# Side-chain swaps in an antibody Fv against a DUF6950 protein

The target is a DUF6950 domain-containing protein from Sphingomonadaceae.

Target sequence: MNLLERVERTQKSIDEFFGQPFKWGEADCGILAGRHLENMGFETRLAEARRYSTELGAKRAMTALGCASMEDFIDAYGFQRIPPAMALPGDIVGFPGGSDERPWTGLGVMIDAGEHLIGFANGEVMRGPARVCTVAWRVA

Starting Fv, with heavy and light chains each numbered sequentially: VH: QVQLVQSGAEVKKPGASVKVSCKASGYTFTDYTIHWVRQAPGQGLEWMGYIDAKYELDKYNEKFKGKATMTSDTSASTAYMELSSLRSDDTAVYYCARLESRDRFSLGYWGQGTTVTVSS VL: DIVMTQSPSTLSASVGDRVTITCKASQSITKYLAWYQQKPGKAPKLLISDATTLQSGVPSRFSGSGSGTEFTLTISSLQPDDFATYFCQQYHDPPLTFGQGTKLEIK

This is the structural model for those sequences.
Amino acid sequence: MNLLERVERTQKSIDEFFGQPFKWGEADCGILAGRHLENMGFETRLAEARRYSTELGAKRAMTALGCASMEDFIDAYGFQRIPPAMALPGDIVGFPGGSDERPWTGLGVMIDAGEHLIGFANGEVMRGPARVCTVAWRVA
Amino acid sequence: QVQLVQSGAEVKKPGASVKVSCKASGYTFTDYTIHWVRQAPGQGLEWMGYIDAKYELDKYNEKFKGKATMTSDTSASTAYMELSSLRSDDTAVYYCARLESRDRFSLGYWGQGTTVTVSS
Amino acid sequence: DIVMTQSPSTLSASVGDRVTITCKASQSITKYLAWYQQKPGKAPKLLISDATTLQSGVPSRFSGSGSGTEFTLTISSLQPDDFATYFCQQYHDPPLTFGQGTKLEIK
Repeated sequence: MNLLERVERTQKSIDEFFGQPFKWGEADCGILAGRHLENMGFETRLAEARRYSTELGAKRAMTALGCASMEDFIDAYGFQRIPPAMALPGDIVGFPGGSDERPWTGLGVMIDAGEHLIGFANGEVMRGPARVCTVAWRVA
Repeated sequence: QVQLVQSGAEVKKPGASVKVSCKASGYTFTDYTIHWVRQAPGQGLEWMGYIDAKYELDKYNEKFKGKATMTSDTSASTAYMELSSLRSDDTAVYYCARLESRDRFSLGYWGQGTTVTVSS
Repeated sequence: DIVMTQSPSTLSASVGDRVTITCKASQSITKYLAWYQQKPGKAPKLLISDATTLQSGVPSRFSGSGSGTEFTLTISSLQPDDFATYFCQQYHDPPLTFGQGTKLEIK
């Protein structure tokens, strides 16, 4: 897949999610990541996993997939972890999410020339700087 | 055997430009990014950016945006870096470098360096 | 930008000494740290990648340790060929940044 194809498929994910309000099981970071992977041409277990409407339901769905964390969820597809500095448009990224009391890794998608990402912040999908990323995966 | 062979030393006047080449051999050129690193006389190393020939994507250290332009010619397995509006403080050795492997992202292979001297 | 701070800036030592050079990152870089050796007039040479992985062909007296923000390069028994300048480099976040270098000199 060349850069043009990556950008075009990433744009589908941007168009699908940008500005969309957070809702467990409809528009959350797991759904964002899974739909983006489908837009990139990968099969996912998204339809199997998205029968939930709460945070607890989402955690149960992840446990049913054998995942203890959002990192495990992406690792399960077999994508290589890479330094965020090497992420391309269309790669999955992780950044600090949750609260100080209950931190967790949010998932997003690298966009542009790797300078920005989209991900959930303040209850909706927003554009953020790539420097917040703590982990990345090569989607290929 | 992976090799990066750079173009020869350049002496330029202020205001000129220079284009440094980095010819790669011993691997599939598009499989790895090429990074550019400079070292001013008696100074440490400074990362300038990288180019990904497969994706036709470049990433610059913000300090060098507008000064440096990185390009590549995949058919020649060659990366280029052009420096514009040269000043005396652009005097340095410029290195190209390739990643160590597909799995490790340190700079494993280095060109011999190209000395660019800017003086009137 | 992630600031990489090496210590010491200059180190004097004798052949056979155990030498330790440290590198601190201004924020976590996980394992994405490399060590390079550079001799005058030469390109840097990669010694260690991902904090601890010794590059093929590098003598086993070199070792790396650390993760997160603190990293160490150790030379267990210094040889004449080891007098050089050593740089750490993070490749977690752009811009990629190097430490200022540690010049290892004969005592």

All structures and changes in binding described here are computational predictions, not experimental observations.

## Trial 1: light-chain Tyr32Asp

Light-chain Tyr32, in CDR-L1, rests against target Pro83 and is swapped for aspartate. The swap is predicted to weaken binding greatly, so the starting design remains the incumbent, the best design so far. The variant cannot be placed reliably on the target. A short, charged side chain is probably a poor substitute for an aromatic face against proline's nonpolar ring.

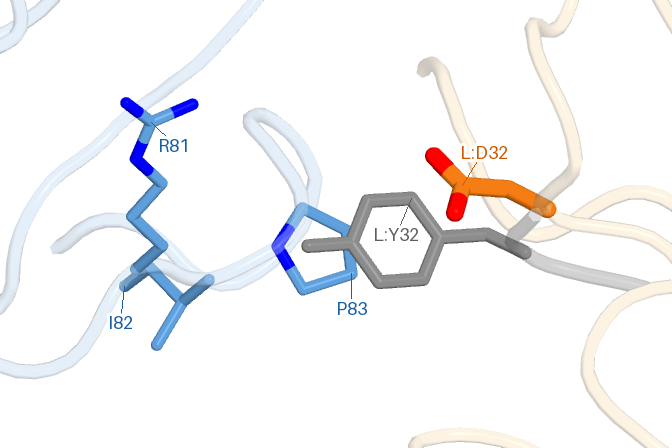
Light-chain Tyr32Asp, with the old side chain in gray, the new one in orange, and target Arg81, Ile82 and Pro83 in blue. Here and below, any dashes link polar atoms that lie close in one sampled model; the text counts only contacts that most of the models share.

## Trial 2: heavy-chain Arg102Glu

In CDR-H3, glutamate replaces heavy-chain Arg102, whose backbone hydrogen-bonds to target Gln80. Predicted affinity increases, and the variant becomes the incumbent. Glu102 makes the same backbone bond, so direct contacts do not explain the gain. A negative charge may be better suited to a target surface that carries several arginines.

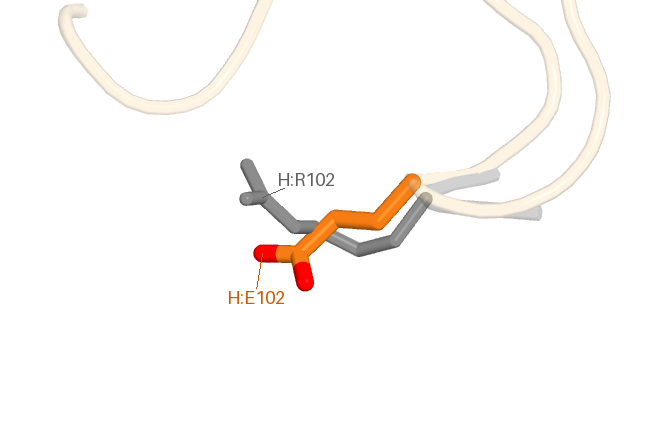
Heavy-chain Arg102Glu, with no target residue close enough to be drawn.

## Trial 3: light-chain Tyr32Ser

Light-chain Tyr32, which lies against target Ile82 and Pro83 in the incumbent, is changed to serine. This is expected to reduce affinity sharply, and tyrosine stays. No dependable binding pose emerges. Because serine is uncharged, the loss of the large ring seems a better explanation than charge for the results at this position.

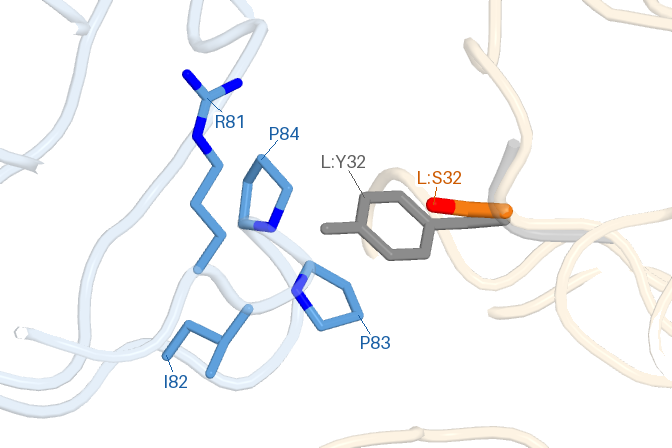
Light-chain Tyr32Ser, laid onto the earlier design's pose beside target Arg81, Ile82, Pro83 and Pro84.

## Trial 4: heavy-chain Lys59Arg

Heavy-chain Lys59, in CDR-H2, donates a hydrogen bond to the backbone of target Ala85. Swapping it for arginine is predicted to be harmless but of no clear benefit, and the incumbent keeps lysine. Arginine preserves the bond, which suggests that either long, positively charged side chain can serve here.

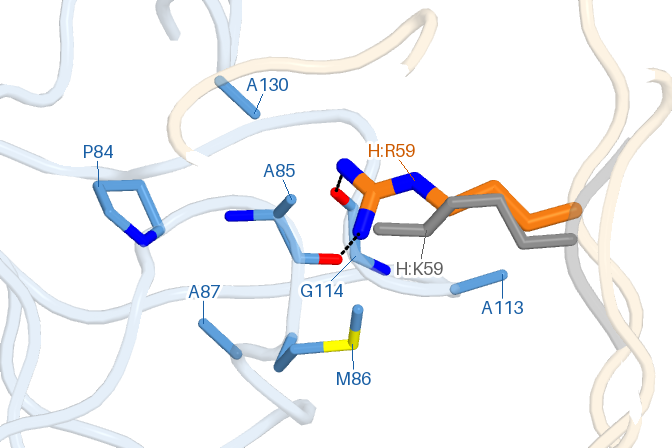
Heavy-chain Lys59Arg among target residues including Ala85, Met86, Ala113 and Gly114.

## Trial 5: light-chain Tyr32Leu

Leucine takes the place of light-chain Tyr32 against target Ile82 and Pro83. Predicted affinity decreases steeply, and the swap is dropped. Leu32 still touches Pro83 but no longer reaches Ile82. Hydrophobicity alone appears insufficient, perhaps because a branched side chain cannot cover this stretch of the target as a broad, flat ring does.

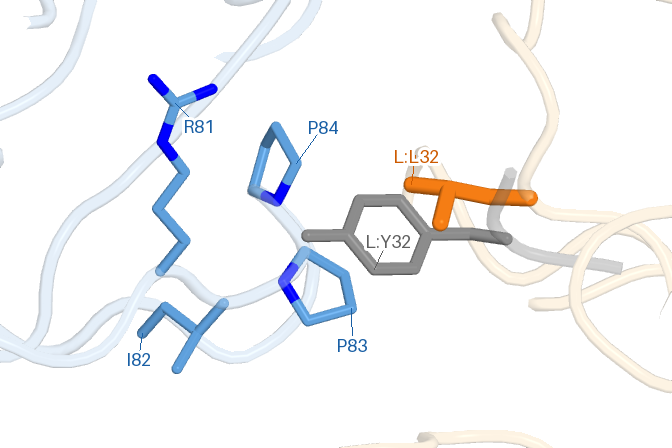
Light-chain Tyr32Leu beside target Arg81, Ile82, Pro83 and Pro84.

## Trial 6: heavy-chain Lys59His

This trial puts histidine in place of heavy-chain Lys59, the hydrogen-bond partner of the target's Ala85 backbone. The swap is predicted to diminish binding and is not retained. His59 lies against target Gly114 without making that bond, and heavy-chain Tyr50 loses its packing against target Met86. Histidine, shorter and mostly neutral, probably lacks the reach or charge that lysine and arginine share.

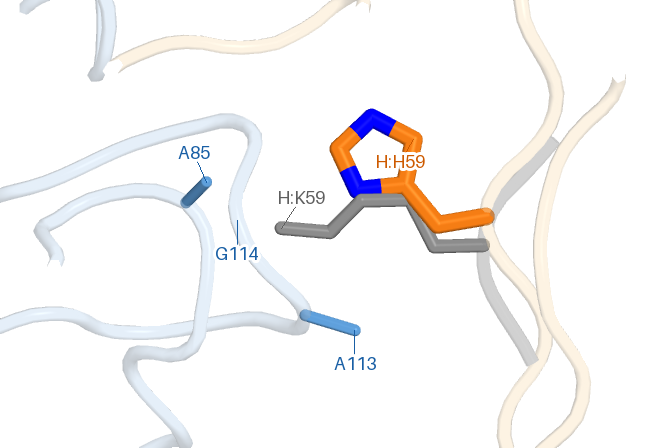
Heavy-chain Lys59His with target Ala85, Ala113 and Gly114.

## Trial 7: heavy-chain Tyr50His and Tyr55Leu, light-chain Tyr32Phe and His92Gln

In CDR-H2, histidine replaces heavy-chain Tyr50, which touches target Met86 and bonds to the Ala85 backbone, while leucine replaces heavy-chain Tyr55, which covers target Asn2, Leu3, Arg6 and Leu88. Light-chain Tyr32, against target Ile82 and Pro83, becomes phenylalanine. Light-chain His92, which contacts target Pro84, Ala85 and Thr134 from CDR-L3, becomes glutamine. Together the swaps are predicted to be harmful, and none is kept.

His50 has no persistent contact, and Leu55 retains only target Leu3 and Leu88. Gln92 preserves the hydrogen bonds to the target backbone but stops packing against Thr134, whereas Phe32 keeps tyrosine's contacts. Thinner packing is a plausible cause, though no single swap can be blamed.

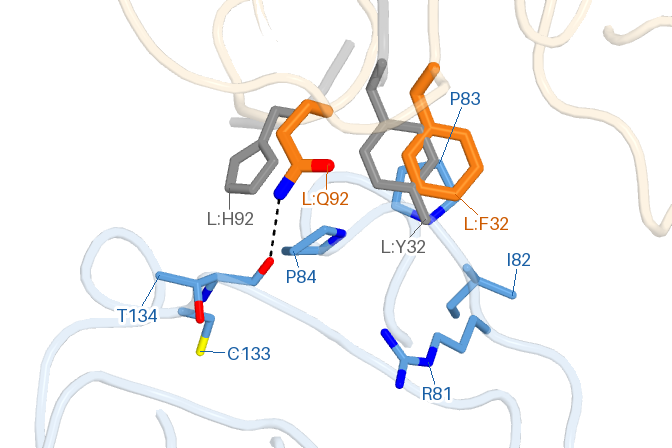
Light-chain His92Gln and Tyr32Phe with target residues including Ile82, Pro83, Pro84 and Thr134.

## Trial 8: light-chain Tyr91Ser

Light-chain Tyr91, in CDR-L3, only grazes target Pro83 and Ala85. Its replacement by serine is predicted to weaken binding severely, leaving the incumbent in place. The variant has no well-defined position on the target. Such faint contacts hardly account for the loss, so the ring may instead brace the neighbouring binding loops.

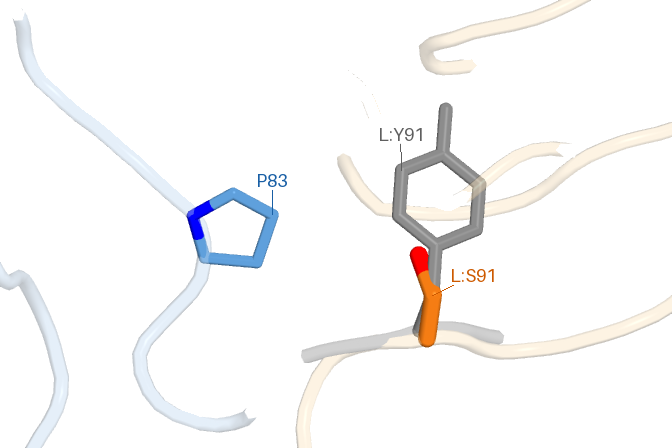
Light-chain Tyr91Ser near target Pro83.

## Trial 9: heavy-chain His35Asn, Tyr50Leu and Tyr55Gln, light-chain Tyr32Leu

Heavy-chain His35, a CDR-H1 residue that brushes target Met86, becomes asparagine. Heavy-chain Tyr50, at target Ala85 and Met86, becomes leucine, and heavy-chain Tyr55, over target Asn2, Leu3, Arg6 and Leu88, becomes glutamine. Leucine also replaces light-chain Tyr32 at target Ile82 and Pro83. The combination is expected to reduce affinity greatly and is set aside.

The complex is too uncertain for new contacts to be assigned. Light-chain Tyr32Leu was very costly alone and could suffice to explain this result, which leaves the heavy-chain swaps unresolved.

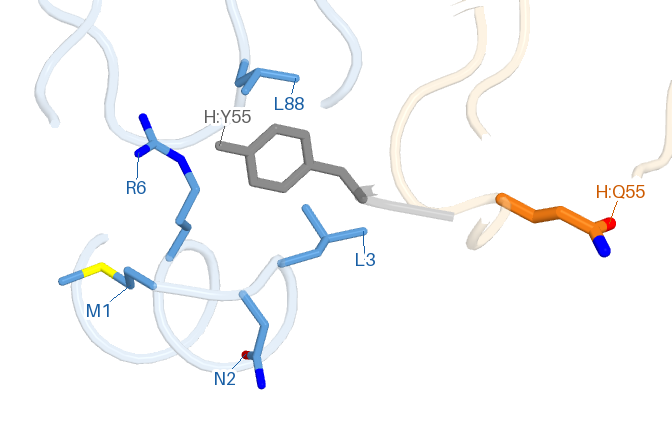
Heavy-chain Tyr55Gln, superimposed on the earlier design's pose with target Met1, Asn2, Leu3, Arg6 and Leu88.

## Trial 10: heavy-chain Leu99Gly

Glycine replaces heavy-chain Leu99, which sits at the start of CDR-H3 and makes no lasting contact with the target. Predicted affinity decreases sharply, so the incumbent stands. No reliable pose is obtained, and the cause is presumably indirect. Glycine removes hydrophobic bulk and frees the backbone, either of which could unsettle the loop.

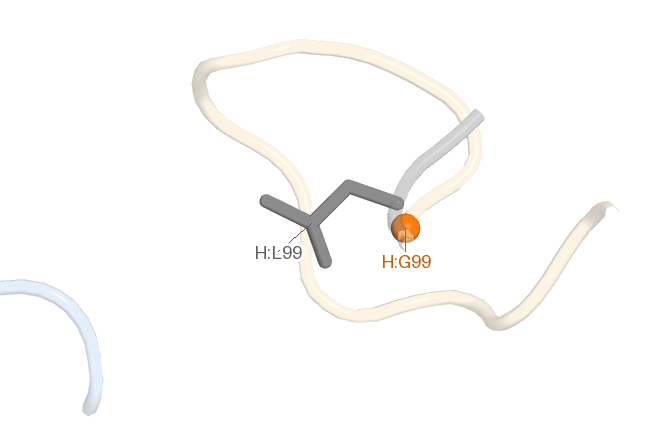
Heavy-chain Leu99Gly, with no target residue near enough to appear.

## Trial 11: heavy-chain Tyr50Ser, Glu102Asp and Asp103Leu, light-chain Tyr32Thr

Serine replaces heavy-chain Tyr50 at target Ala85 and Met86. Heavy-chain Glu102, bonded through its backbone to target Gln80, shortens to aspartate, and heavy-chain Asp103, in marginal contact with Gln80, becomes leucine. Threonine replaces light-chain Tyr32 at target Ile82 and Pro83. The set is predicted to be very harmful and is not carried forward.

The variant finds no convincing placement. Removing the ring at light-chain position 32 is a likely contributor, given the single swaps there, but the other changes cannot be judged separately.

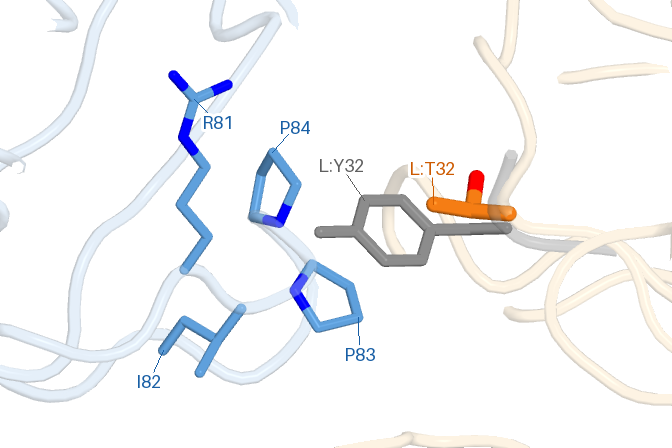
Light-chain Tyr32Thr, overlaid on the earlier design's pose with target Arg81, Ile82, Pro83 and Pro84.

## Trial 12: light-chain Pro94Asn

In CDR-L3, light-chain Pro94 sits against target Ala85 and is swapped for asparagine. The change is predicted to strengthen binding, giving a new incumbent that also carries heavy-chain Glu102.

Asn94 keeps the packing and hydrogen-bonds to the backbones of target Ala85 and Gly114, which proline's side chain cannot do. Light-chain Leu96 takes over from heavy-chain Tyr50 against target Met86. Hydrogen bonds are lost from heavy-chain Lys59 to target Ala85 and from light-chain His92 to target Thr134, but the new interactions apparently outweigh them.

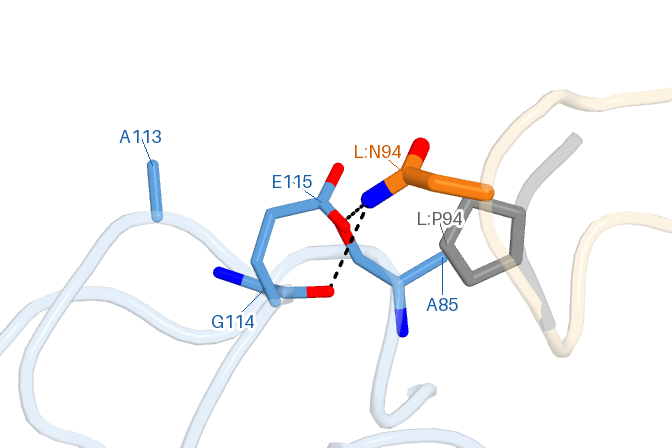
Light-chain Pro94Asn with target Ala85, Ala113, Gly114 and Glu115.

## Trial 13: heavy-chain Phe105Val

Heavy-chain Phe105, in CDR-H3, covers a nonpolar patch formed by target Ile82, Pro83 and Met86. Valine here is expected to reduce affinity, and the incumbent is unchanged.

Val105 reaches only Pro83 and Met86. Heavy-chain Glu102 loses its bond to target Gln80, and light-chain Leu96 leaves Met86. Meanwhile heavy-chain Tyr50, heavy-chain Asp103 and light-chain Thr30 settle against target Met86, Gln80 and Thr134, respectively. These scattered shifts suggest that the cost may lie in how the loop sits, beyond any effect of side-chain size.

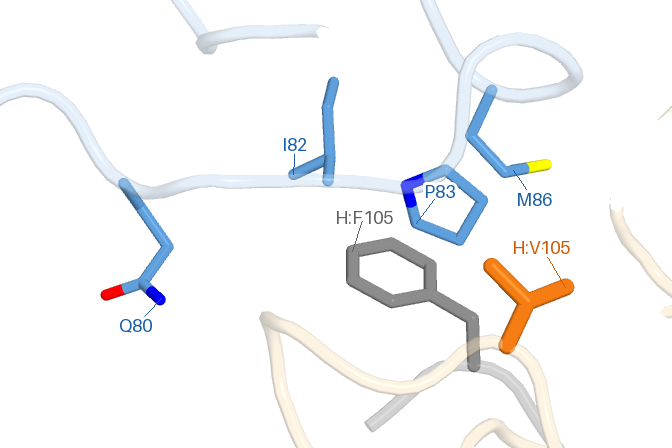
Heavy-chain Phe105Val with target Gln80, Ile82, Pro83 and Met86.

## Trial 14: heavy-chain Asp58Val

Valine replaces heavy-chain Asp58, a CDR-H2 residue with no consistent target contact. The swap is predicted to boost binding and joins the incumbent. Val58 does not engage the target either, so contacts offer no explanation. It might favor a useful loop conformation or relieve longer-range repulsion from target Glu115.

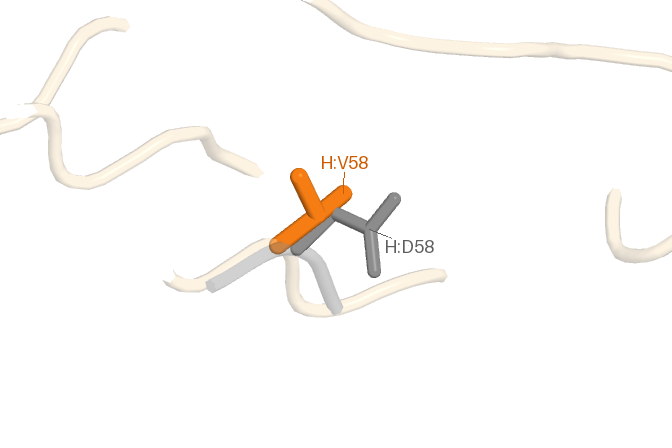
Heavy-chain Asp58Val, with no target residue close enough to be shown.

## Trial 15: heavy-chain Leu99Ile, Asp103Glu and Phe105Pro, light-chain Thr30Val

Heavy-chain Leu99, without a stable target contact, becomes isoleucine, and heavy-chain Asp103, just brushing target Gln80, becomes glutamate. Proline replaces heavy-chain Phe105 against target Ile82, Pro83 and Met86, and valine replaces light-chain Thr30 of CDR-L1 against target Thr134. The combination is expected to enhance affinity, and all four swaps enter the incumbent.

Glu103 lies against Gln80 and hydrogen-bonds to it, plausibly through its extra reach. Pro105 touches Pro83 and Met86, Val30 stays on Thr134, and Ile99 remains out of steady contact. Heavy-chain Glu102 trades its backbone bond for a salt bridge with target Arg138, while light-chain Tyr32 gains packing against target Pro84 and a bond to the Thr134 backbone. A reshaped CDR-H3 may underlie these gains, but this trial alone cannot divide the credit.

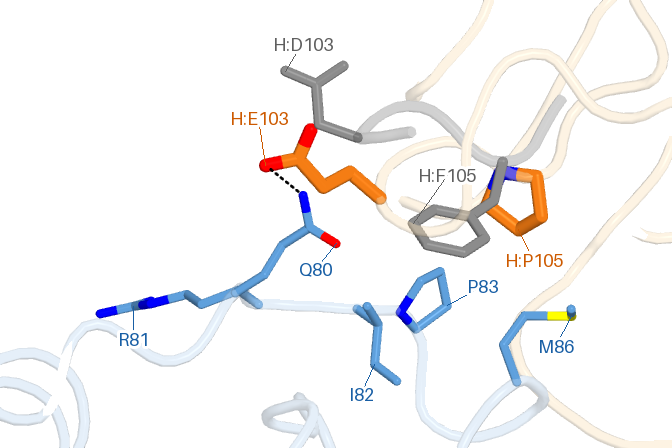
Heavy-chain Phe105Pro and Asp103Glu with target Gln80, Arg81, Ile82, Pro83 and Met86.

## Trial 16: heavy-chain Pro105Phe

Heavy-chain Pro105, against target Pro83 and Met86, is returned to phenylalanine. Predicted affinity decreases, and proline stays. Phe105 regains target Ile82, but heavy-chain Glu102 loses its salt bridge to target Arg138, and light-chain Tyr32 loses its bond and packing with target Thr134. This isolates a contribution from proline in this background. Its constrained backbone probably positions the loop in a way that matters more than touching Ile82.

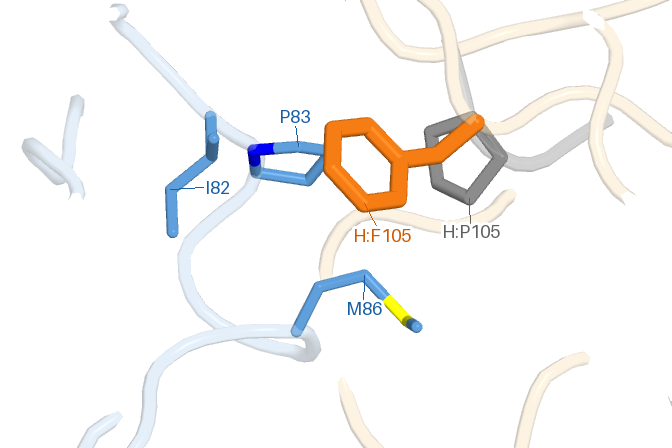
Heavy-chain Pro105Phe with target Ile82, Pro83 and Met86.

## The resulting design and its swaps

The best design overall is that of trial 15, which is predicted to bind far more strongly than the start. It carries heavy-chain Asp58Val, Leu99Ile, Arg102Glu, Asp103Glu and Phe105Pro, with light-chain Thr30Val and Pro94Asn, and its interface is modelled with confidence.

Final sequence: VH: QVQLVQSGAEVKKPGASVKVSCKASGYTFTDYTIHWVRQAPGQGLEWMGYIDAKYELVKYNEKFKGKATMTSDTSASTAYMELSSLRSDDTAVYYCARIESEERPSLGYWGQGTTVTVSS VL: DIVMTQSPSTLSASVGDRVTITCKASQSIVKYLAWYQQKPGKAPKLLISDATTLQSGVPSRFSGSGSGTEFTLTISSLQPDDFATYFCQQYHDNPLTFGQGTKLEIK

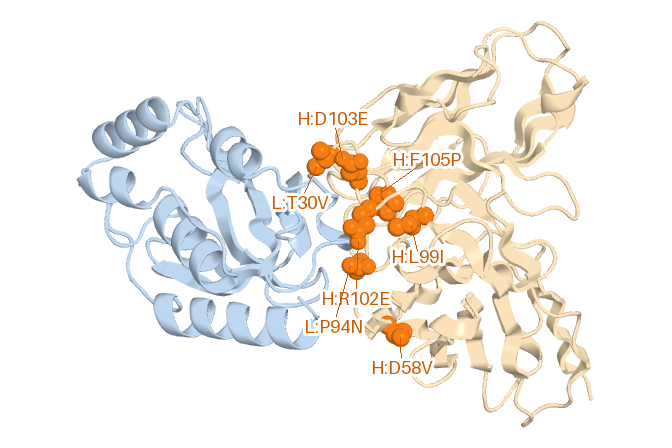
The whole final complex, with the target in pale blue, the binder in pale orange and the side chains that differ from the start as orange spheres.

## What the predictions favor

The predictions favor a binder that covers the target's nonpolar Pro83 to Met86 segment and hydrogen-bonds to the exposed backbone in and around it. Light-chain position 32 calls for an aromatic ring, with tyrosine the best supported, and light-chain Tyr91 is worth keeping despite its modest contact. Asparagine is preferred to proline at light-chain position 94, where it bonds to target Ala85 and Gly114. Light-chain His92 at target Pro84 and Ala85, heavy-chain Tyr50 at target Met86, and heavy-chain Tyr55 at target Leu3, Arg6 and Leu88 extend the interface, although they were changed only in groups.

In CDR-H3, the favored pattern is proline at heavy-chain position 105 and glutamate at 102, facing target Arg138. Heavy-chain Glu103 fits target Gln80 but was never tested alone. In CDR-H2, valine is preferred to aspartate at heavy-chain position 58, and position 59 suits a long, positive side chain, with lysine ultimately pairing with target Glu115.

The predictions argue against small or aliphatic residues at light-chain position 32, serine at light-chain position 91, histidine at heavy-chain position 59 and valine at heavy-chain position 105. They also disfavor glycine at heavy-chain position 99, where a bulky hydrophobic side chain appears to support the interface without steadily touching the target.